# Mutating a nanobody against a DUF7352 protein

The surface this nanobody covered was a patch of hydrophobic strand residues flanked by loops carrying polar and aromatic side chains. It belonged to a DUF7352 domain-containing protein from Candidatus Woesebacteria bacterium RBG_13_36_22.

Target sequence: MKTIWKYKLSLDNSNDISVPYASQNIRIPIRSVILDVQEQRGIPCLWALVEDTNKIVERHIRIYGTGHKIDQFDQHVYIGTFQFHDYGLVFHVFEFIDK

Starting nanobody: QVQLVESGGGLVQAGDSLRLSCAASGRTSSLLTVAWFRQAPGKEREFVAAIILFIGFTYYADSVRGRFTISKDNAKNTVNLRMNSLKSEDTAIYYCAASDKAFQYDELRPENFDYWGQGTQVTVSS

Structure prediction before any mutation:
């Protein structure tokens, strides 16, 4: 069945202090189409169009704040930008494509 | 009013590790950002590390990234700076600072922080 799934994202970047971004994998059906990212009640979320009978794969998500250098930029596919408007914080969401 | 008190400074050798703590007291519930700054003799105060408390997102100056870790200890209500692989260039007075605002990386400057501790000396000998 083709449908839309929501994934909660994490801004926790404590698991790798050598990089300026938060990094995580999402478990998602193969060939899913990422639609958008938005903040909902303090939680960044990602929506994707999925075929729910497809094989699950991992896709790599990176979240940057504003002002950081981005190494290997040609391996980043832009997904979207979200804000915490009350705090003036802006974050930029990419998929990282290994080789 | 918010009071900040640093602890954990001292004399260590290059390659050693050291842990600094920043204890906050007073009206701390409004605080959004805690940061560490440092000042070597004859130099300006420079950014080291920061944490945005409500989301846990952390920032590091390039000179310390990968070696230093900032974290919040909720049980002790402290913000800690663990410093690994210390170099002589890390010798400075380390200051804890706090603000009721959240900041992006390029806004982490001393003039944007409202509350300051007294500083703790870190000396790294070769």
């Amino acid at each position: 069945m083709k449908t839309i799934w929501k994934y909660k994202l994490s801004l926790d970047n404590s698991n790798d202090i050598s990089v300026p971004y938060a990094s995580q994998n999402i478990r998602i059906p193969i060939r899913s189409v990422i639609l958008d990212v938005q903040e909902q009640r303090g939680i960044p979320c990602l929506w994707a169009l999925v075929e729910d009978t497809n094989k699950i794969v991992e896709r790599h998500i990176r979240i940057y704040g504003t002002g950081h250098k981005i190494d290997q930029f040609d391996q980043h596919v832009y997904i979207g930008t979200f804000q915490f408007h009350d705090y003036g914080l802006v974050f930029h969401v990419f998929e990282f494509i290994d080789k | 009013q918010v009071q900040l008190v640093e602890s954990g400074g001292g004399l260590v050798q290059a390659g050693d590790s050291l842990r600094l703590s920043c204890a906050a007291s007073g009206r701390t519930s409004s605080l959004l950002t805690v940061a560490w700054f440092r000042q070597a003799p004859g130099k300006e105060r420079e950014f080291v590390a920061a944490i945005i408390l409500f989301i846990g997102f952390t920032y590091y100056a390039d000179s310390v990234r990968g070696r230093f870790t900032i974290s919040k200890d909720n049980a002790k209500n402290t913000v800690n700076l663990r410093m690994n692989s210390l170099k002589s260039e890390d010798t400075a007075i380390y200051y804890c600072a706090a603000s009721d605002k959240a900041f992006q990386y390029d806004e982490l400057r001393p003039e944007n922080f409202d509350y300051w501790g007294q500083g703790t000396q870190v000396t790294v000998s070769s």

Numbering is sequential along each chain, with no antibody scheme. Every structure and every verdict on binding here came from computation, not measurement.

At the start, the binder's CDR2 lay across target L11, N13, H68, Y87, L89 and F91, while CDR3 met T66, H68, L89 and V90. CDR1 touched target Y87, and the framework reached I17, S18 and V19. Each design was made from the running best and compared with it.

## T58S

T58S left predicted binding about the same. In CDR2, serine kept the backbone hydrogen bond to target N13 but lost threonine's other hydrogen bond to it, which was apparently dispensable. The starting nanobody remained the running best.

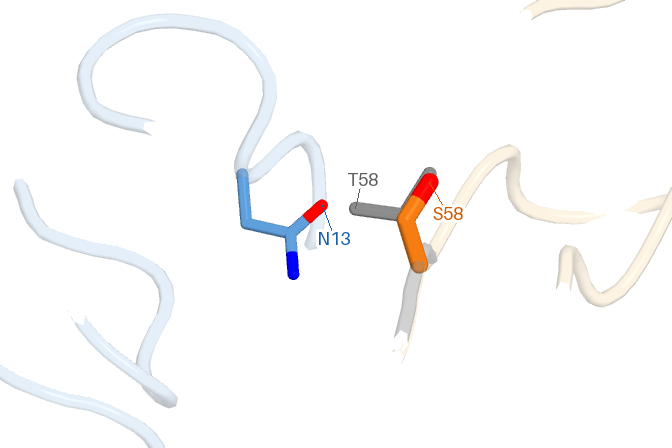
T58S beside target N13, with the old side chain gray, the new one orange and target residues blue. The close-ups each come from a single predicted structure, whose polar contacts are dashed; the description keeps to bonds found in a majority of the models.

## Y59R + Y105W

This pair made a much poorer predicted binder and was dropped. Both tyrosines, in CDR2 and CDR3 respectively, had rested against target H68. The mutant could not be placed reliably, so neither the new charge nor the larger ring could be singled out.

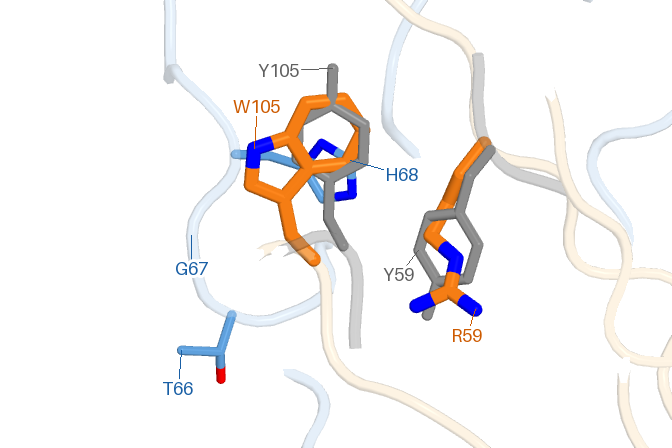
Y59R + Y105W near target T66, G67 and H68.

## I55L + D106Y

I55L + D106Y gave a better predicted binder and became the running best. In CDR2, leucine kept isoleucine's contacts with target L11 and F91 and added F84. In CDR3, aspartate had lacked a steady partner, whereas tyrosine leaned on target T66. Either added contact could have helped.

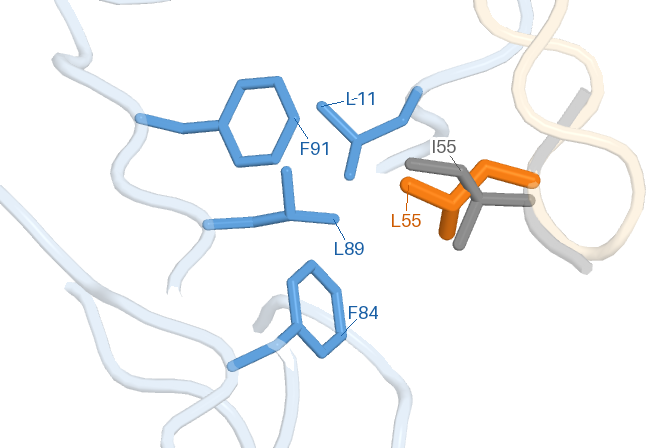
I55L among target L11, F84, L89 and F91.

## A102R

With A102R, the nanobody was a much poorer predicted binder, and alanine stayed. This CDR3 residue had sat against target L89, and the mutant had no trustworthy placement. A long, charged side chain probably fitted badly where a methyl group had met a hydrophobic surface.

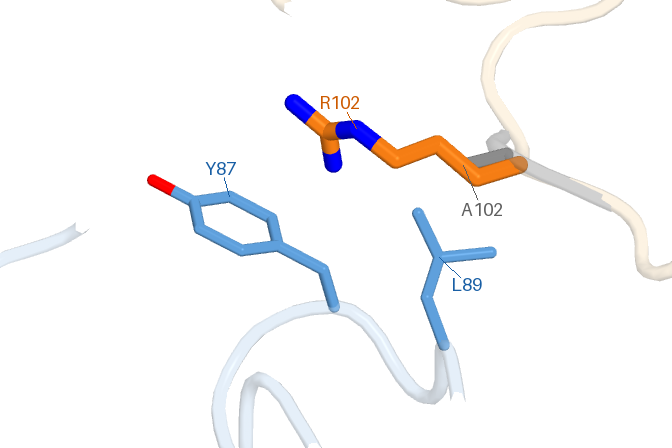
A102R near target Y87 and L89.

## Y105N

Y105N was a much poorer predicted binder and was discarded. Asparagine still touched target H68, but binder Y60 in the framework lost target I17. A small amide may have supported the histidine less well than a broad ring, letting the binder shift.

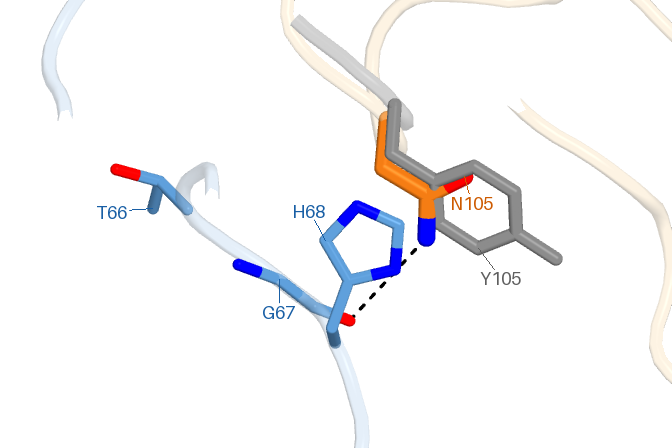
Y105N beside target T66, G67 and H68.

## F57I + T58Q

These CDR2 mutations produced a poorer predicted binder and were not kept. Isoleucine retained target L11 and F91 but lost phenylalanine's contact with N13, to which Q58 kept only the backbone hydrogen bond. Binder F54 also lost target L89, and binder L55 lost L11 and F91, suggesting that the loop as a whole sat less snugly.

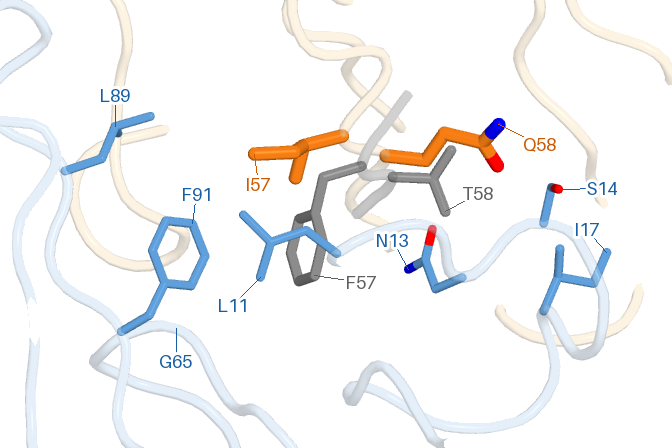
F57I + T58Q around target L11, N13, L89 and F91.

## F103Y + Y105F

Predicted binding was essentially unchanged by F103Y + Y105F, so the running best stood. CDR3 position 103 only grazed target L89 with either ring, and F105 met target H68 as tyrosine had. Moving a hydroxyl between the two positions seemed to matter little in this combination.

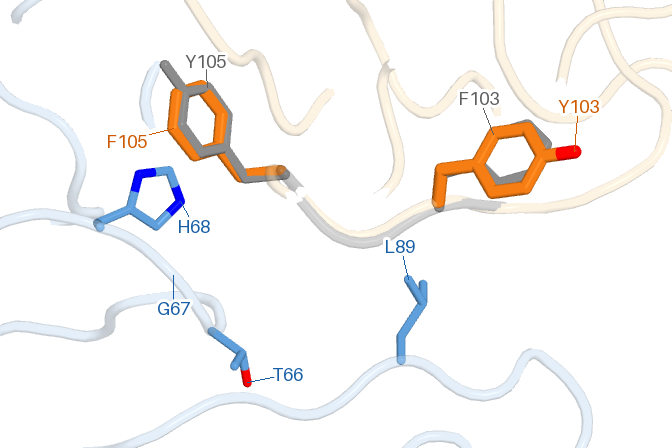
F103Y + Y105F near target H68 and L89.

## F103L + Y105H

F103L + Y105H yielded a poorer predicted binder and was set aside. Leucine still just brushed target L89, and histidine stayed against target H68. Binder A102 gained contact with target Y87 and binder Q104 with V90, but Q104 lost its hydrogen bond to target T66. The smaller side chains may have let CDR3 settle less favorably.

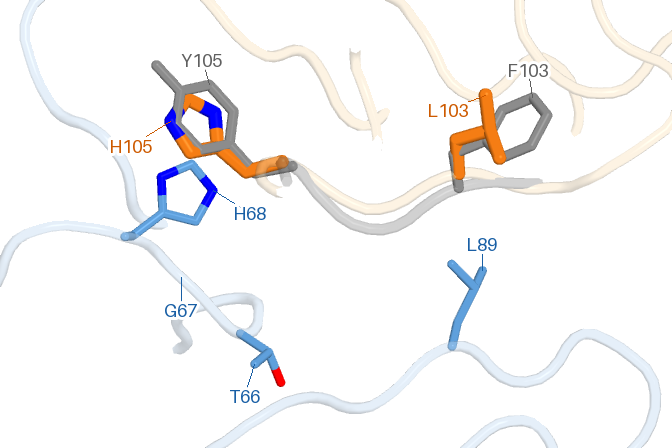
F103L + Y105H near target H68 and L89.

## Q104N

Q104N made a better predicted binder and was carried forward. Glutamine in CDR3 had hydrogen-bonded to target T66 and the backbone of V90. Asparagine gave up T66 and bonded to the backbones of both G88 and V90, still lying against L89. The shorter amide probably matched that strand better, enough to outweigh binder F54 losing target L89.

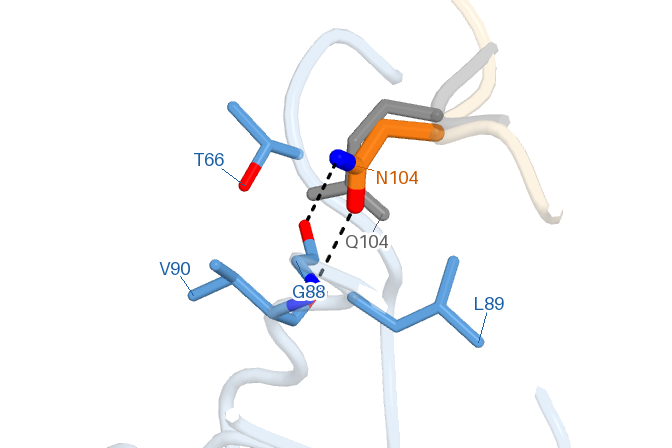
Q104N beside target T66, G88, L89 and V90.

## F103Y + Y106R

A poorer predicted binder came from F103Y + Y106R, and neither was retained. Position 103 remained marginal to target L89. Arginine traded tyrosine's packing against target T66 for a hydrogen bond to the G67 backbone, and binder F54 regained target L89. Losing the ring at 106 was the likelier cost, though this was not isolated.

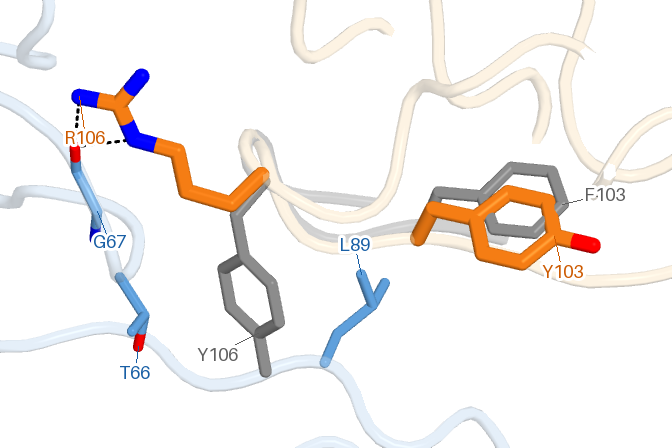
F103Y + Y106R near target T66, G67 and L89.

## L55F + N104K

L55F + N104K was a much poorer predicted binder and went no further. Leucine had nestled among target L11, F84 and F91, and asparagine had bonded to the G88 and V90 backbones. The mutant's position was too uncertain to interpret, but lysine could hardly have copied an amide's bonding, and phenylalanine might have crowded the site.

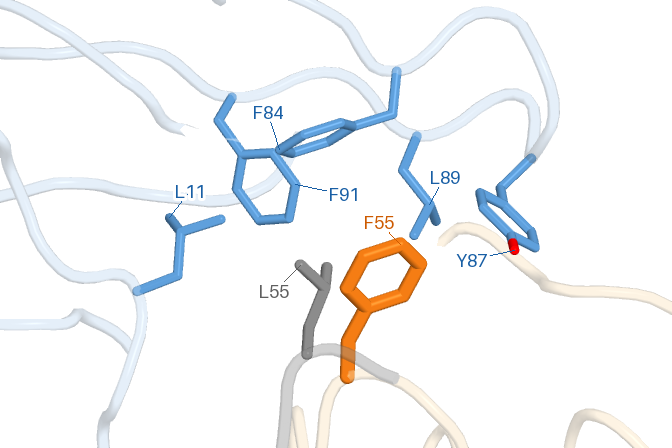
L55F among target L11, F84, Y87, L89 and F91.

## Y105F

On its own, Y105F gave a poorer predicted binder, so tyrosine stayed. Both rings touched target H68, and the contacts did not explain the drop. The earlier neutral result had included F103Y and preceded Q104N, so the hydroxyl's value may have depended on its neighbors.

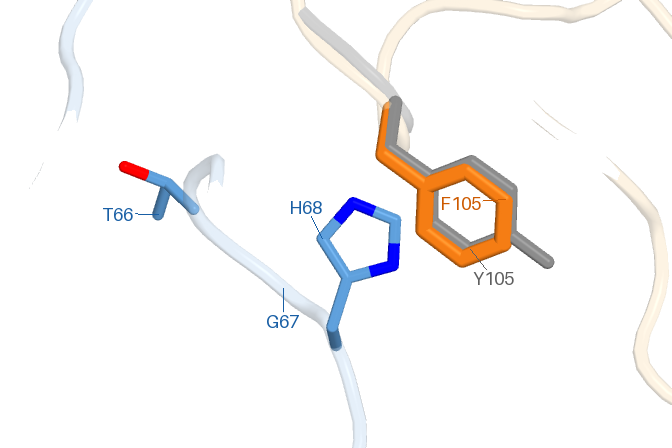
Y105F beside target T66, G67 and H68.

## F57W + T58V

The design carrying F57W + T58V was a better predicted binder and took over as the running best. Tryptophan kept target L11, N13 and F91 and extended to A22 and Y64. Valine preserved the backbone hydrogen bond to N13 and replaced threonine's other bond with packing. Binder F54 recovered target L89, while binder T69 lost I17. The larger ring plausibly filled more of the hydrophobic surface, but valine may have shared the credit.

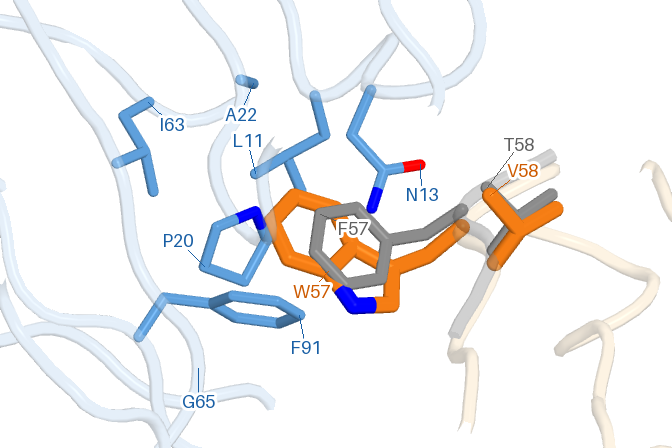
F57W + T58V around target L11, N13, A22 and F91.

## L55I

Reverting with L55I gave an about equally good predicted binder, and leucine stayed. Isoleucine kept target F91 but lost L11 and F84, while binder W57 gained target Y21. Either tryptophan compensated, or leucine had never been the main source of the gain from I55L + D106Y.

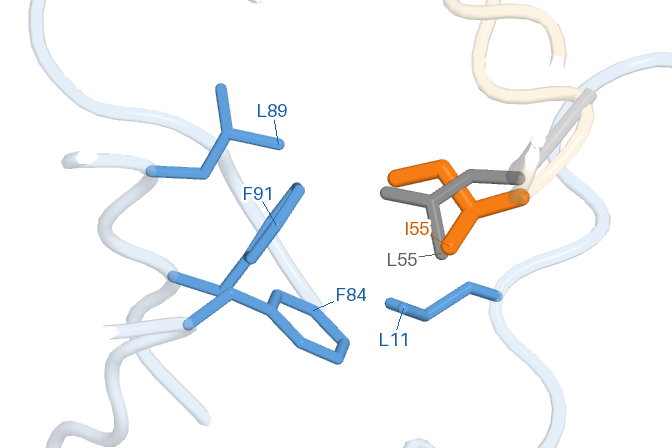
L55I among target L11, F84, L89 and F91.

## V58L + Y59R

V58L + Y59R resulted in a much poorer predicted binder and was dropped. Leucine kept the backbone hydrogen bond to target N13, but its packing moved from N13 to S14. Arginine scarcely reached target H68, where tyrosine had rested. Both designs containing Y59R fell sharply, which cast suspicion on it, although it was never tried alone.

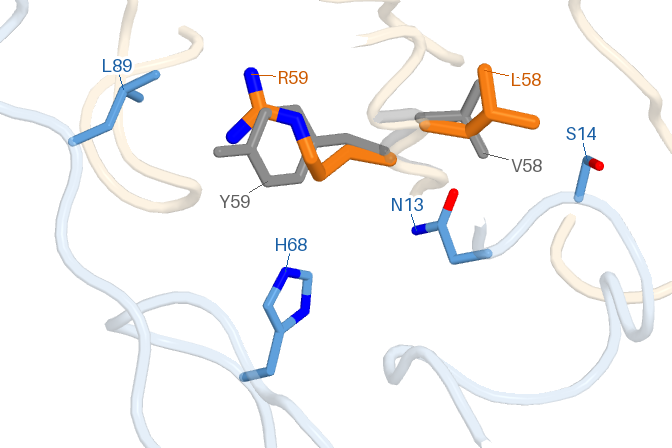
V58L + Y59R near target N13, S14 and H68.

## Y105E

Y105E made the nanobody a poorer predicted binder and was not adopted. Glutamate kept contact with target H68 and added a hydrogen bond to it, and binder V58 gained target S14. However, binder Y59 lost H68 and binder Y60 lost I17. The new bond apparently did not repay the lost packing.

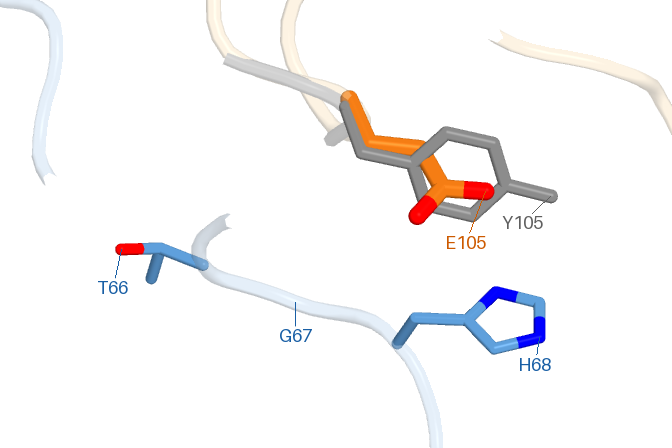
Y105E beside target T66, G67 and H68.

## L55W + V58Q

This combination was a poorer predicted binder, leaving the running best in place. Tryptophan kept target L11 and F84 but exchanged F91 for Y87 and L89, both of which binder F54 lost. Glutamine held the backbone bond to target N13 while shifting its packing to S14, and binder T69 regained target I17. The bulky ring may simply have displaced its neighbor.

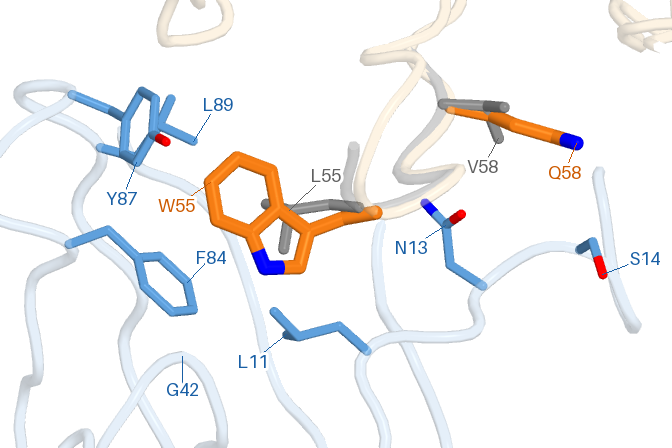
L55W + V58Q around target N13, S14, F84, Y87 and L89.

## The overall best design

The best design carried I55L + F57W + T58V + Q104N + D106Y. It was a much better predicted binder than the start, with a confidently modelled interface.

Final sequence: QVQLVESGGGLVQAGDSLRLSCAASGRTSSLLTVAWFRQAPGKEREFVAAIILFLGWVYYADSVRGRFTISKDNAKNTVNLRMNSLKSEDTAIYYCAASDKAFNYYELRPENFDYWGQGTQVTVSS

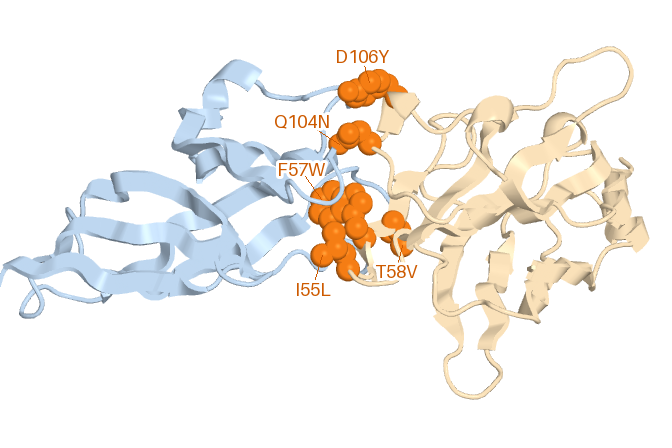
The final complex, with the target pale blue, the binder pale orange and side chains that differ from the start as orange spheres.

## What this target wants from a binder

The predictions favored hydrophobic CDR2 side chains over target L11, F84 and F91: leucine or isoleucine at binder 55, and tryptophan at 57, paired with valine at 58. The backbone bond from 58 to target N13 survived every substitution there, so the side chain did not need to be polar.

In CDR3, they favored a small alanine at 102 against target L89, asparagine at 104 for the G88 and V90 backbones, and tyrosine at 106 against T66. Target H68 was best served by tyrosines at binder 59 and 105. Binder L32, I52 and F54 around target Y87 and L89, and framework contacts along target I17 to P20, completed the interface but were never varied.

The predictions argued against arginine at 102 and against replacing Y105. Aromatics at 55, longer side chains at 58, isoleucine at 57 and positive charges at 59, 104 or 106 also fared badly, though only in paired mutations. Overall, the modelled interface favored close packing and a well-placed amide, and a new hydrogen bond was no sure substitute for an aromatic ring.